A leucine sits on a helix among charged neighbours, in the middle of the site this antibody Fv is designed to cover. The target is a predicted nucleotidyltransferase from Cyclobacteriaceae. All structures here, and all verdicts on binding, come from computation rather than measurement.

Target: MKTGLSKEVWNEITEVFEKFTKINQVILFGSRAMGNFREGSDIDLAVKGDHIVLKDLLDIEVALEDLELIYKIDLVDFNKINNPELQAHIDRVGMVVYSKKMNKIDTTSLKTS

Starting design: VH: EVQLQQSGAELVKPGASVKLSCKASGYTSKKFLIYWVKQRPGQGPEWIGEILPGNGETKFNEKFKSKATLTVDKSSSTAYIQLSSLTSEDSAVYYCSSFTFDSKTNEYSSYWGQGTTLTVSS VL: DVVMTQTPKFLLVSAGDRVTITCKASQSLSDDLAWYQQKPGQSPKLLIYYASIRATGVPDRFTGSGYGTDFTFTISAVQAEDLAVYFCQQLDSPPFTFGGGTKLEIK

Predicted structure:
Amino acid sequence: MKTGLSKEVWNEITEVFEKFTKINQVILFGSRAMGNFREGSDIDLAVKGDHIVLKDLLDIEVALEDLELIYKIDLVDFNKINNPELQAHIDRVGMVVYSKKMNKIDTTSLKTS
Amino acid sequence: EVQLQQSGAELVKPGASVKLSCKASGYTSKKFLIYWVKQRPGQGPEWIGEILPGNGETKFNEKFKSKATLTVDKSSSTAYIQLSSLTSEDSAVYYCSSFTFDSKTNEYSSYWGQGTTLTVSS
Amino acid sequence: DVVMTQTPKFLLVSAGDRVTITCKASQSLSDDLAWYQQKPGQSPKLLIYYASIRATGVPDRFTGSGYGTDFTFTISAVQAEDLAVYFCQQLDSPPFTFGGGTKLEIK
Repeated sequence: MKTGLSKEVWNEITEVFEKFTKINQVILFGSRAMGNFREGSDIDLAVKGDHIVLKDLLDIEVALEDLELIYKIDLVDFNKINNPELQAHIDRVGMVVYSKKMNKIDTTSLKTS
Repeated sequence: EVQLQQSGAELVKPGASVKLSCKASGYTSKKFLIYWVKQRPGQGPEWIGEILPGNGETKFNEKFKSKATLTVDKSSSTAYIQLSSLTSEDSAVYYCSSFTFDSKTNEYSSYWGQGTTLTVSS
Repeated sequence: DVVMTQTPKFLLVSAGDRVTITCKASQSLSDDLAWYQQKPGQSPKLLIYYASIRATGVPDRFTGSGYGTDFTFTISAVQAEDLAVYFCQQLDSPPFTFGGGTKLEIK
């Protein structure tokens, strides 16, 4: 793919997001989404979800750091972006790299695991 | 092991200010929040606010915005709450706490300080 | 702010009894609700998070359930050491409000 990251790297990253039920989508932006990245470029991710609070972002960041990847991963809450240039950038070039998998239990269930 | 060690009990007069401390140790990451909680006898606890020790970022319960100030000393990993213009309504036990995720076990843990009793004399 | 209404405020039970405590939220929390035990003179201890997941080391007799606005905490067979105040906390949106608490006494 045109992101400069292997399928194995993306699998590790998406496995982290699967642990957090509040996260509905993850959007890649920045140079890796535009295709003008360098080999050591950051991985810029915006998250969309239900009632994401600072603790959620911190927990995800720690889990991503625990992967010990050679890349720096920058994480933002899409719904709390105040910078209009950043918002417009994500709207133009953002690539969905993770979507929460809906299963029939989760859409009708009163419990999670 | 994560530990939150709070300062000792305080007896203060109405109208004064007081500063309570919470020293954090045993964390493997600086990406943890310290919550502050007020608990009066016979009442439910009240969440006062949170602080991120790594950068001092805060969020408050609006009820406490004019009463409480949250700060951090990064070098000692110590969070502080300052309570101003004290009244008898401020007499309570004050806790610091954190709620952390361990990505290797996929488990959450909650850590609480021992609490600091504040008595505002009438 | 999310208002957490916890009932009952007080329970006096015998060892072996089943205890049920409820928390109702003024708006949906999804599953972002925790239950705590606070024994006399101690700090709170996390029992349940995400409405139904037991924290590490918490005995199987403690269970939680619920989603949205209605949450239930159950002790299936109360033991003498369960004497405590129990309360819920919503962690969905700040301020992260608590229920008023339930004092459990065992006769």

That leucine is L58. Binder residues are marked heavy or light and numbered sequentially along each chain; unmarked residues are the target's. Each round starts from the best design so far.

Does light D92Y push predicted affinity up or down? In CDR-L3, light D92 packs against and hydrogen-bonds to the loop residue H51.

Result: Up, and the change is kept. The tyrosine lies against H51 with a backbone hydrogen bond, and light S93 joins the contact. A broad, neutral ring may suit this spot better than an acid so near D50.

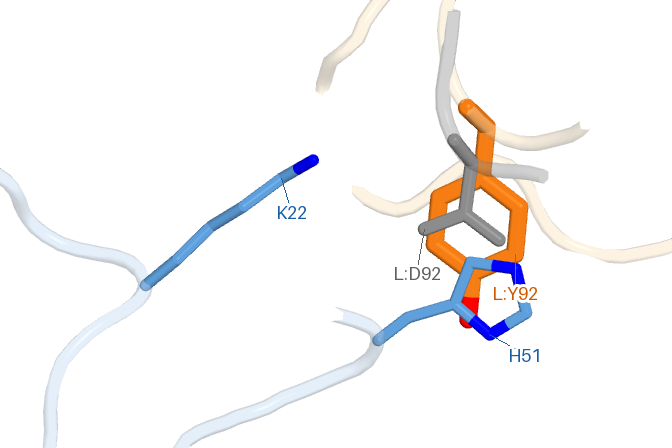
Light D92Y beside K22 and H51, with the old side chain gray, the new one orange and target residues blue. Only one of the repeated predictions is pictured each time, with dashes for its possible hydrogen bonds; some don't hold up in repeat predictions, and the text doesn't count them.

Does adding heavy F101Y, heavy Y108R and light L29V tighten the modelled hold? In CDR-H3, heavy F101 rests on K19, F20 and D59, and heavy Y108 hydrogen-bonds to D59. Light L29 has no lasting contact.

Result: Seemingly yes, and all three are carried forward. Heavy R108 forms a salt bridge with D59, heavy Y101 covers F20 and D59, and light V29 stays clear. Light Y92 also gains a hydrogen bond to D50. The charge pair is a plausible cause, but no change is tested alone.

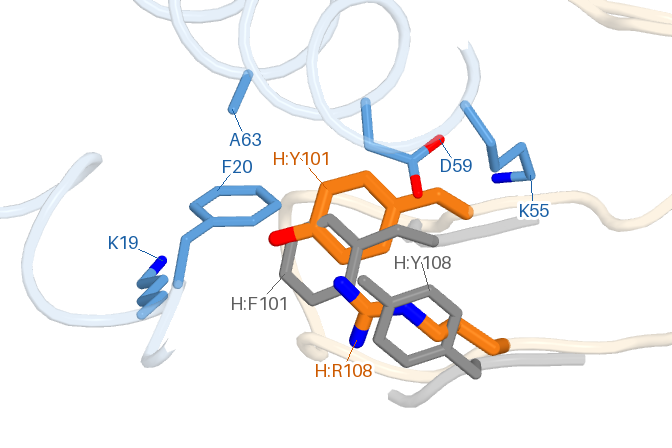
Heavy F101Y and Y108R with K19, F20, K55, D59 and A63.

With heavy K31R, would the binder be expected to hold more firmly? In CDR-H1, heavy K31 lies across L58 and V62 and forms salt bridges with E61 and E65.

Result: No, about as firmly, so the lysine stays. Arginine makes the same contacts, as suits another long, positive side chain.

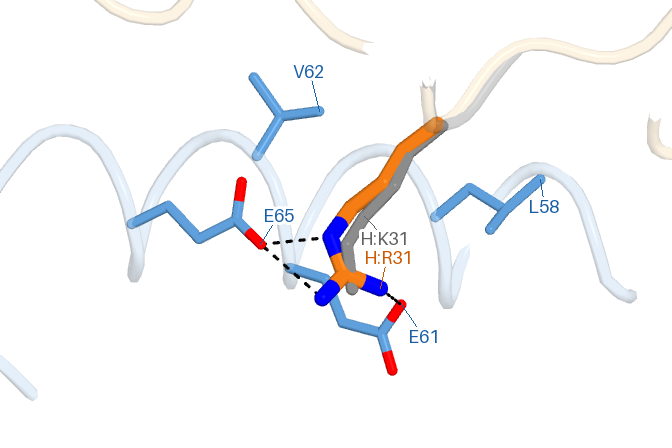
Heavy K31R with L58, E61, V62 and E65.

Which way do heavy S103H, light D32N and light Y92F move predicted affinity? Heavy S103 nestles against A63, hydrogen-bonding to D66 and, through backbone, K19. Light D32 pairs with K22, and light Y92 bonds to D50 and H51.

Result: Sharply down. The histidine keeps the serine's contacts, but the K22 salt bridge goes, and light F92 touches K22 and H51 without hydrogen bonds. The lost polar contacts or the histidine's bulk could be responsible.

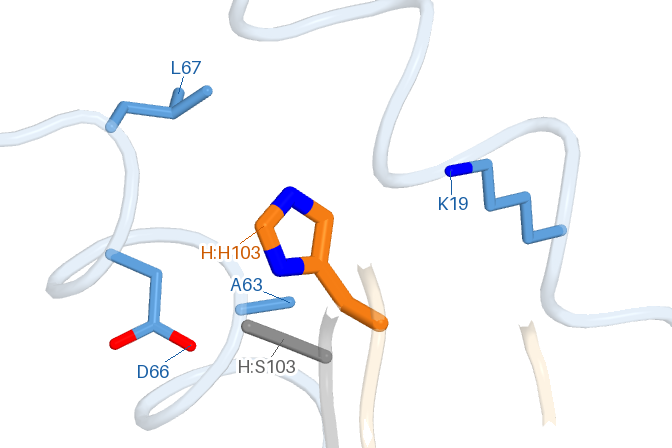
Heavy S103H with K19, A63, D66 and L67.

Is the computed grip tighter with heavy L33A, Y35Q and E57N? Heavy L33 sits against L54, K55 and L58, while heavy Y35 only grazes K55 and heavy E57 grazes L54.

Result: Seemingly not; it loosens greatly. The alanine hardly reaches L58, and the other two make no stable contact. Heavy L52 slides from L58 to L54, and heavy K31 loses its E65 salt bridge. Uncovering the greasy helix face probably contributes.

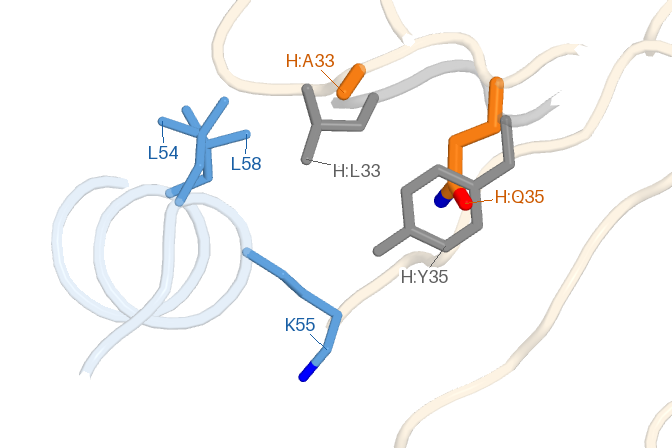
Heavy L33A and Y35Q with L54, K55 and L58.

Would heavy F99E, heavy Y101V and light Y92S give firmer predicted binding? These aromatics cover, respectively, K55, F20 with D59, and D50 with H51.

Result: No, far less firm. Heavy E99 still meets K55 and adds a backbone hydrogen bond, but heavy V101 loses F20 and light S92 only brushes the target. Removing three rings at once likely sacrifices too much packing.

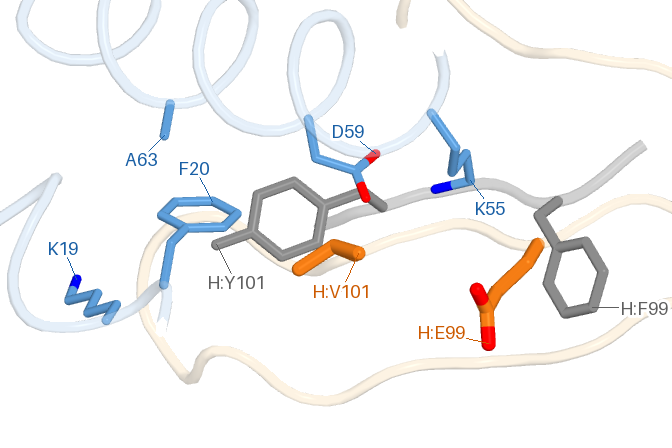
Heavy Y101V and F99E with K19, F20, K55, D59 and A63.

Does light P94E raise or lower expected affinity? This CDR-L3 proline leans on V53.

Result: Neither, it seems, and the proline stays. Glutamate also leans on V53, suggesting that the ring is not essential. Light Y92 gains contact with K22, while heavy S103 loses its bond to K19.

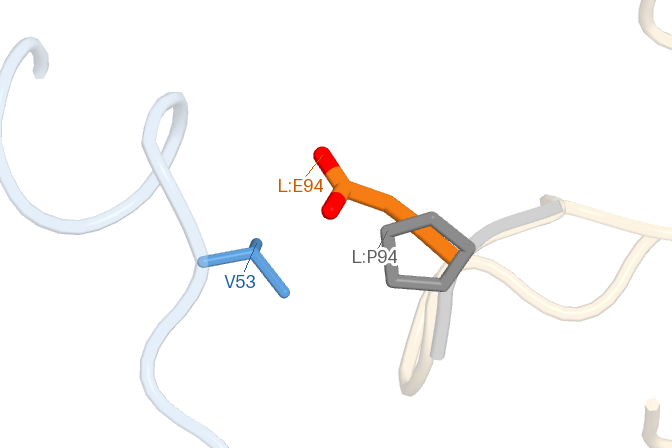
Light P94E with V53.

Does a variant with heavy E50Y, heavy S103G and light P94G cling more tightly in the model? Heavy E50, in CDR-H2, skims L54; heavy S103 meets K19, A63 and D66; light P94 meets V53.

Result: Seemingly not; its grip loosens. The tyrosine settles on L54, but heavy G103 has only backbone bonds to K19 and D66, and light G94 leaves V53. The glycines may cost both packing and loop stiffness.

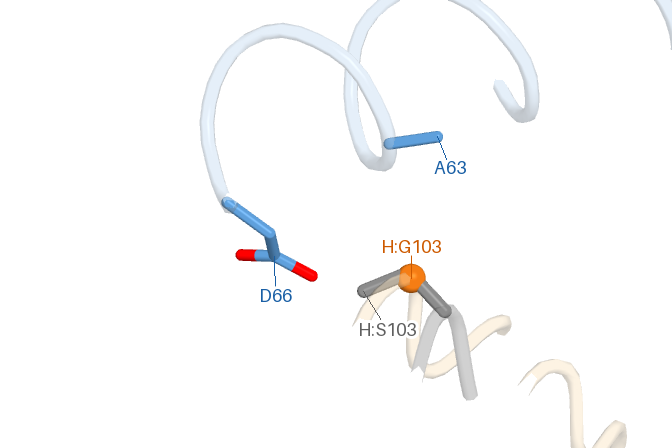
Heavy S103G with A63 and D66.

Would heavy K31Y, heavy F32Y and light P94N be predicted to hold more firmly? Heavy K31 bridges E61 and E65, heavy F32 has no regular partner, and light P94 touches V53.

Result: No, about as firmly, and none is kept. Heavy Y31 covers the same helix stretch without salt bridges, while heavy Y32 grazes L58 and light N94 grazes V53. Ring packing and a new hydrogen bond from heavy S29 to E65 may offset the lost charge.

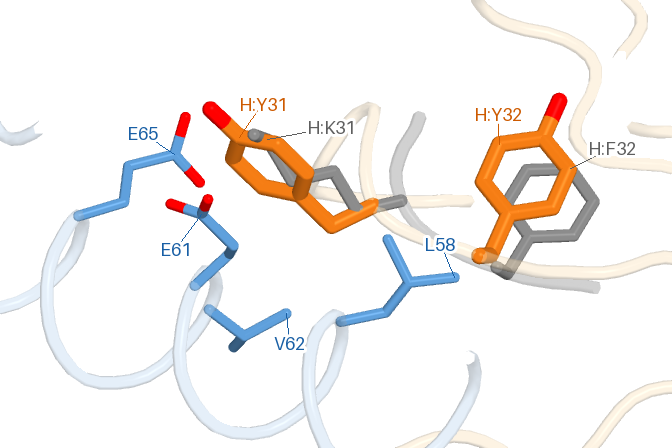
Heavy K31Y and F32Y with L58, E61, V62 and E65.

Do heavy S29T, heavy Y101M and light L91I send computed affinity up or down? Heavy S29 brushes V62, heavy Y101 covers F20 and D59, and light L91 skims K22 and V53.

Result: Down. The threonine packs against V62, the methionine keeps both partners, and the isoleucine skims only K22. These contacts do not explain the drop, though a flexible chain may replace a ring poorly.

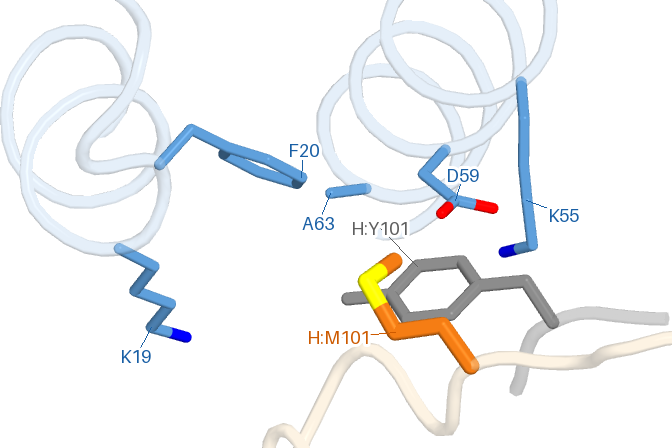
Heavy Y101M with K19, F20, K55, D59 and A63.

Is the predicted hold tighter with heavy K31Y, heavy L33W and light P94F? The first two original residues share L58, and the proline rests on V53.

Result: Seemingly not; it is much looser, and no reliable binding arrangement emerges. Heavy K31Y was tolerated earlier, so suspicion falls on the other two large rings, which may crowd the interface.

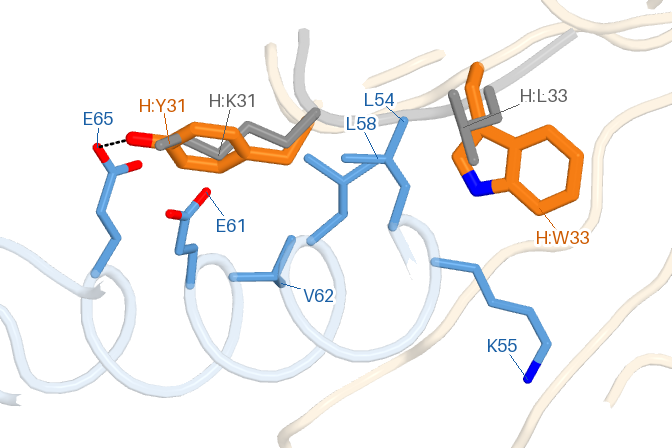
Heavy K31Y and L33W with L54, K55, L58, E61, V62 and E65.

With heavy S103N alone, would the modelled binder hold more firmly? The serine touches A63 and bonds to K19 and D66.

Result: No, less firmly. Asparagine keeps A63 and adds a hydrogen bond to K19, but loses D66. The short hydroxyl apparently fits this acid better.

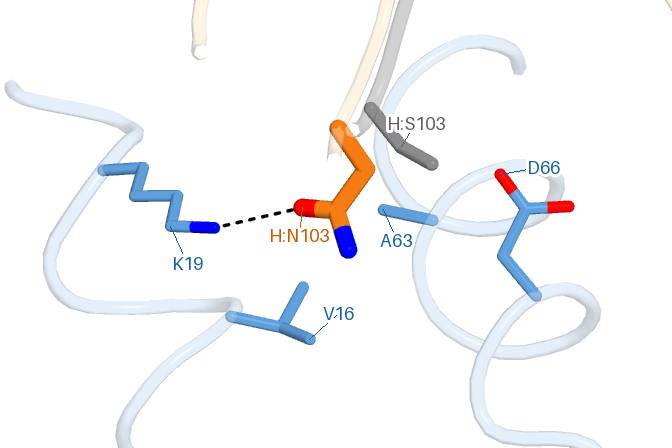
Heavy S103N with V16, K19, A63 and D66.

Where do heavy K31D, F99L and N106H take predicted affinity? Heavy K31 pairs with E61 and E65, heavy F99 rests on K55, and heavy N106 on K19.

Result: Far down, and the binder shifts position. The histidine hydrogen-bonds to K19, but the aspartate only grazes L58 and the leucine only grazes K55. Repulsion between the new acid and the two glutamates is a likely contributor.

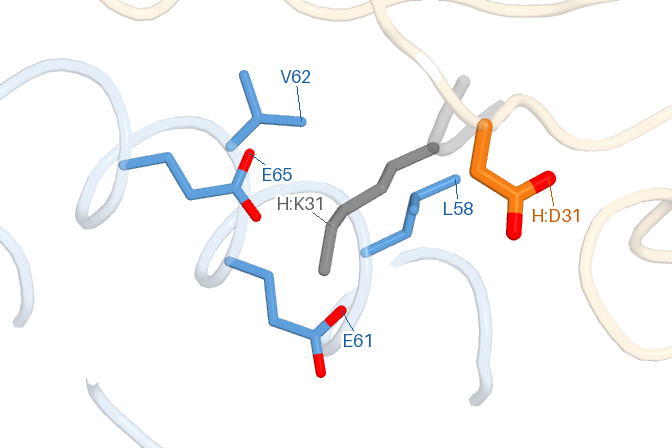
Heavy K31D with L58, E61, V62 and E65.

Do heavy L33K, heavy Y101R and light P94L tighten the expected grip? The original residues cover, respectively, L54, K55 and L58; F20 and D59; and V53.

Result: Seemingly not; it weakens greatly, and the model finds no trustworthy placement. A lysine facing two leucines and K55 could be costly, though the changes cannot be separated.

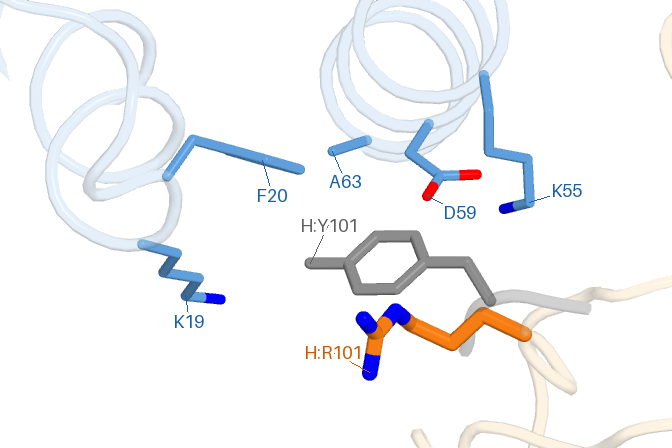
Heavy Y101R, laid onto the earlier design's pose, with K19, F20, K55, D59 and A63.

Would heavy L52F, light D32N and light L91Y make predicted binding firmer? Heavy L52 touches L58, light D32 pairs with K22, and light L91 skims K22 and V53.

Result: No, about as firm, so none is kept. The phenylalanine stays on L58, while both new light residues merely brush K22. The salt bridge there seems dispensable, unless new packing by light Y92 and heavy E57 compensates.

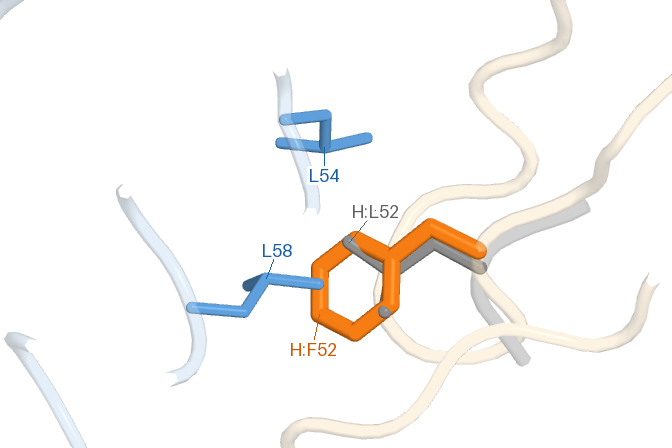
Heavy L52F with L54 and L58.

The best design overall comes from the second round and carries light D92Y, light L29V, heavy F101Y and heavy Y108R. It is predicted to bind better than the start, with moderate confidence in its interface.

Final design: VH: EVQLQQSGAELVKPGASVKLSCKASGYTSKKFLIYWVKQRPGQGPEWIGEILPGNGETKFNEKFKSKATLTVDKSSSTAYIQLSSLTSEDSAVYYCSSFTYDSKTNERSSYWGQGTTLTVSS VL: DVVMTQTPKFLLVSAGDRVTITCKASQSVSDDLAWYQQKPGQSPKLLIYYASIRATGVPDRFTGSGYGTDFTFTISAVQAEDLAVYFCQQLYSPPFTFGGGTKLEIK

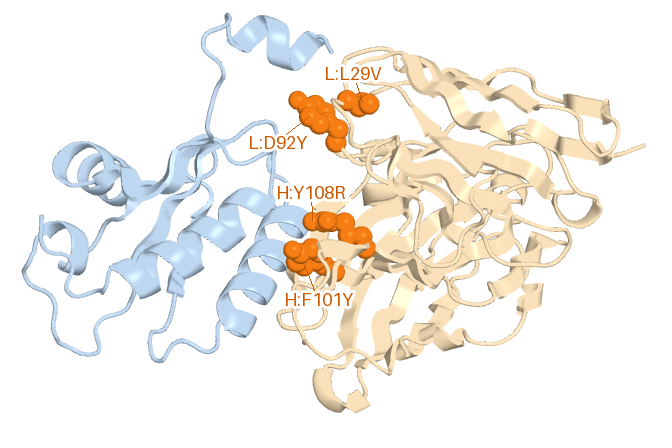
The final complex, target pale blue and binder pale orange, with side chains that differ from the start as orange spheres.

What does this target want? The predictions favor a medium hydrophobic residue at heavy 33 over L54 and L58, supported by heavy 52, and aromatics at heavy 99 on K55, heavy 101 on F20 and light 92 on H51. They favor serine at heavy 103 for D66, arginine at heavy 108 for D59, and a long basic residue, or possibly tyrosine, at heavy 31. Light 94 and light 32 seem more forgiving.

They argue against asparagine at heavy 103 and, on evidence from combined changes only, against an acid at heavy 31, a tiny, bulky or charged residue at heavy 33, and stripping away the interface's rings.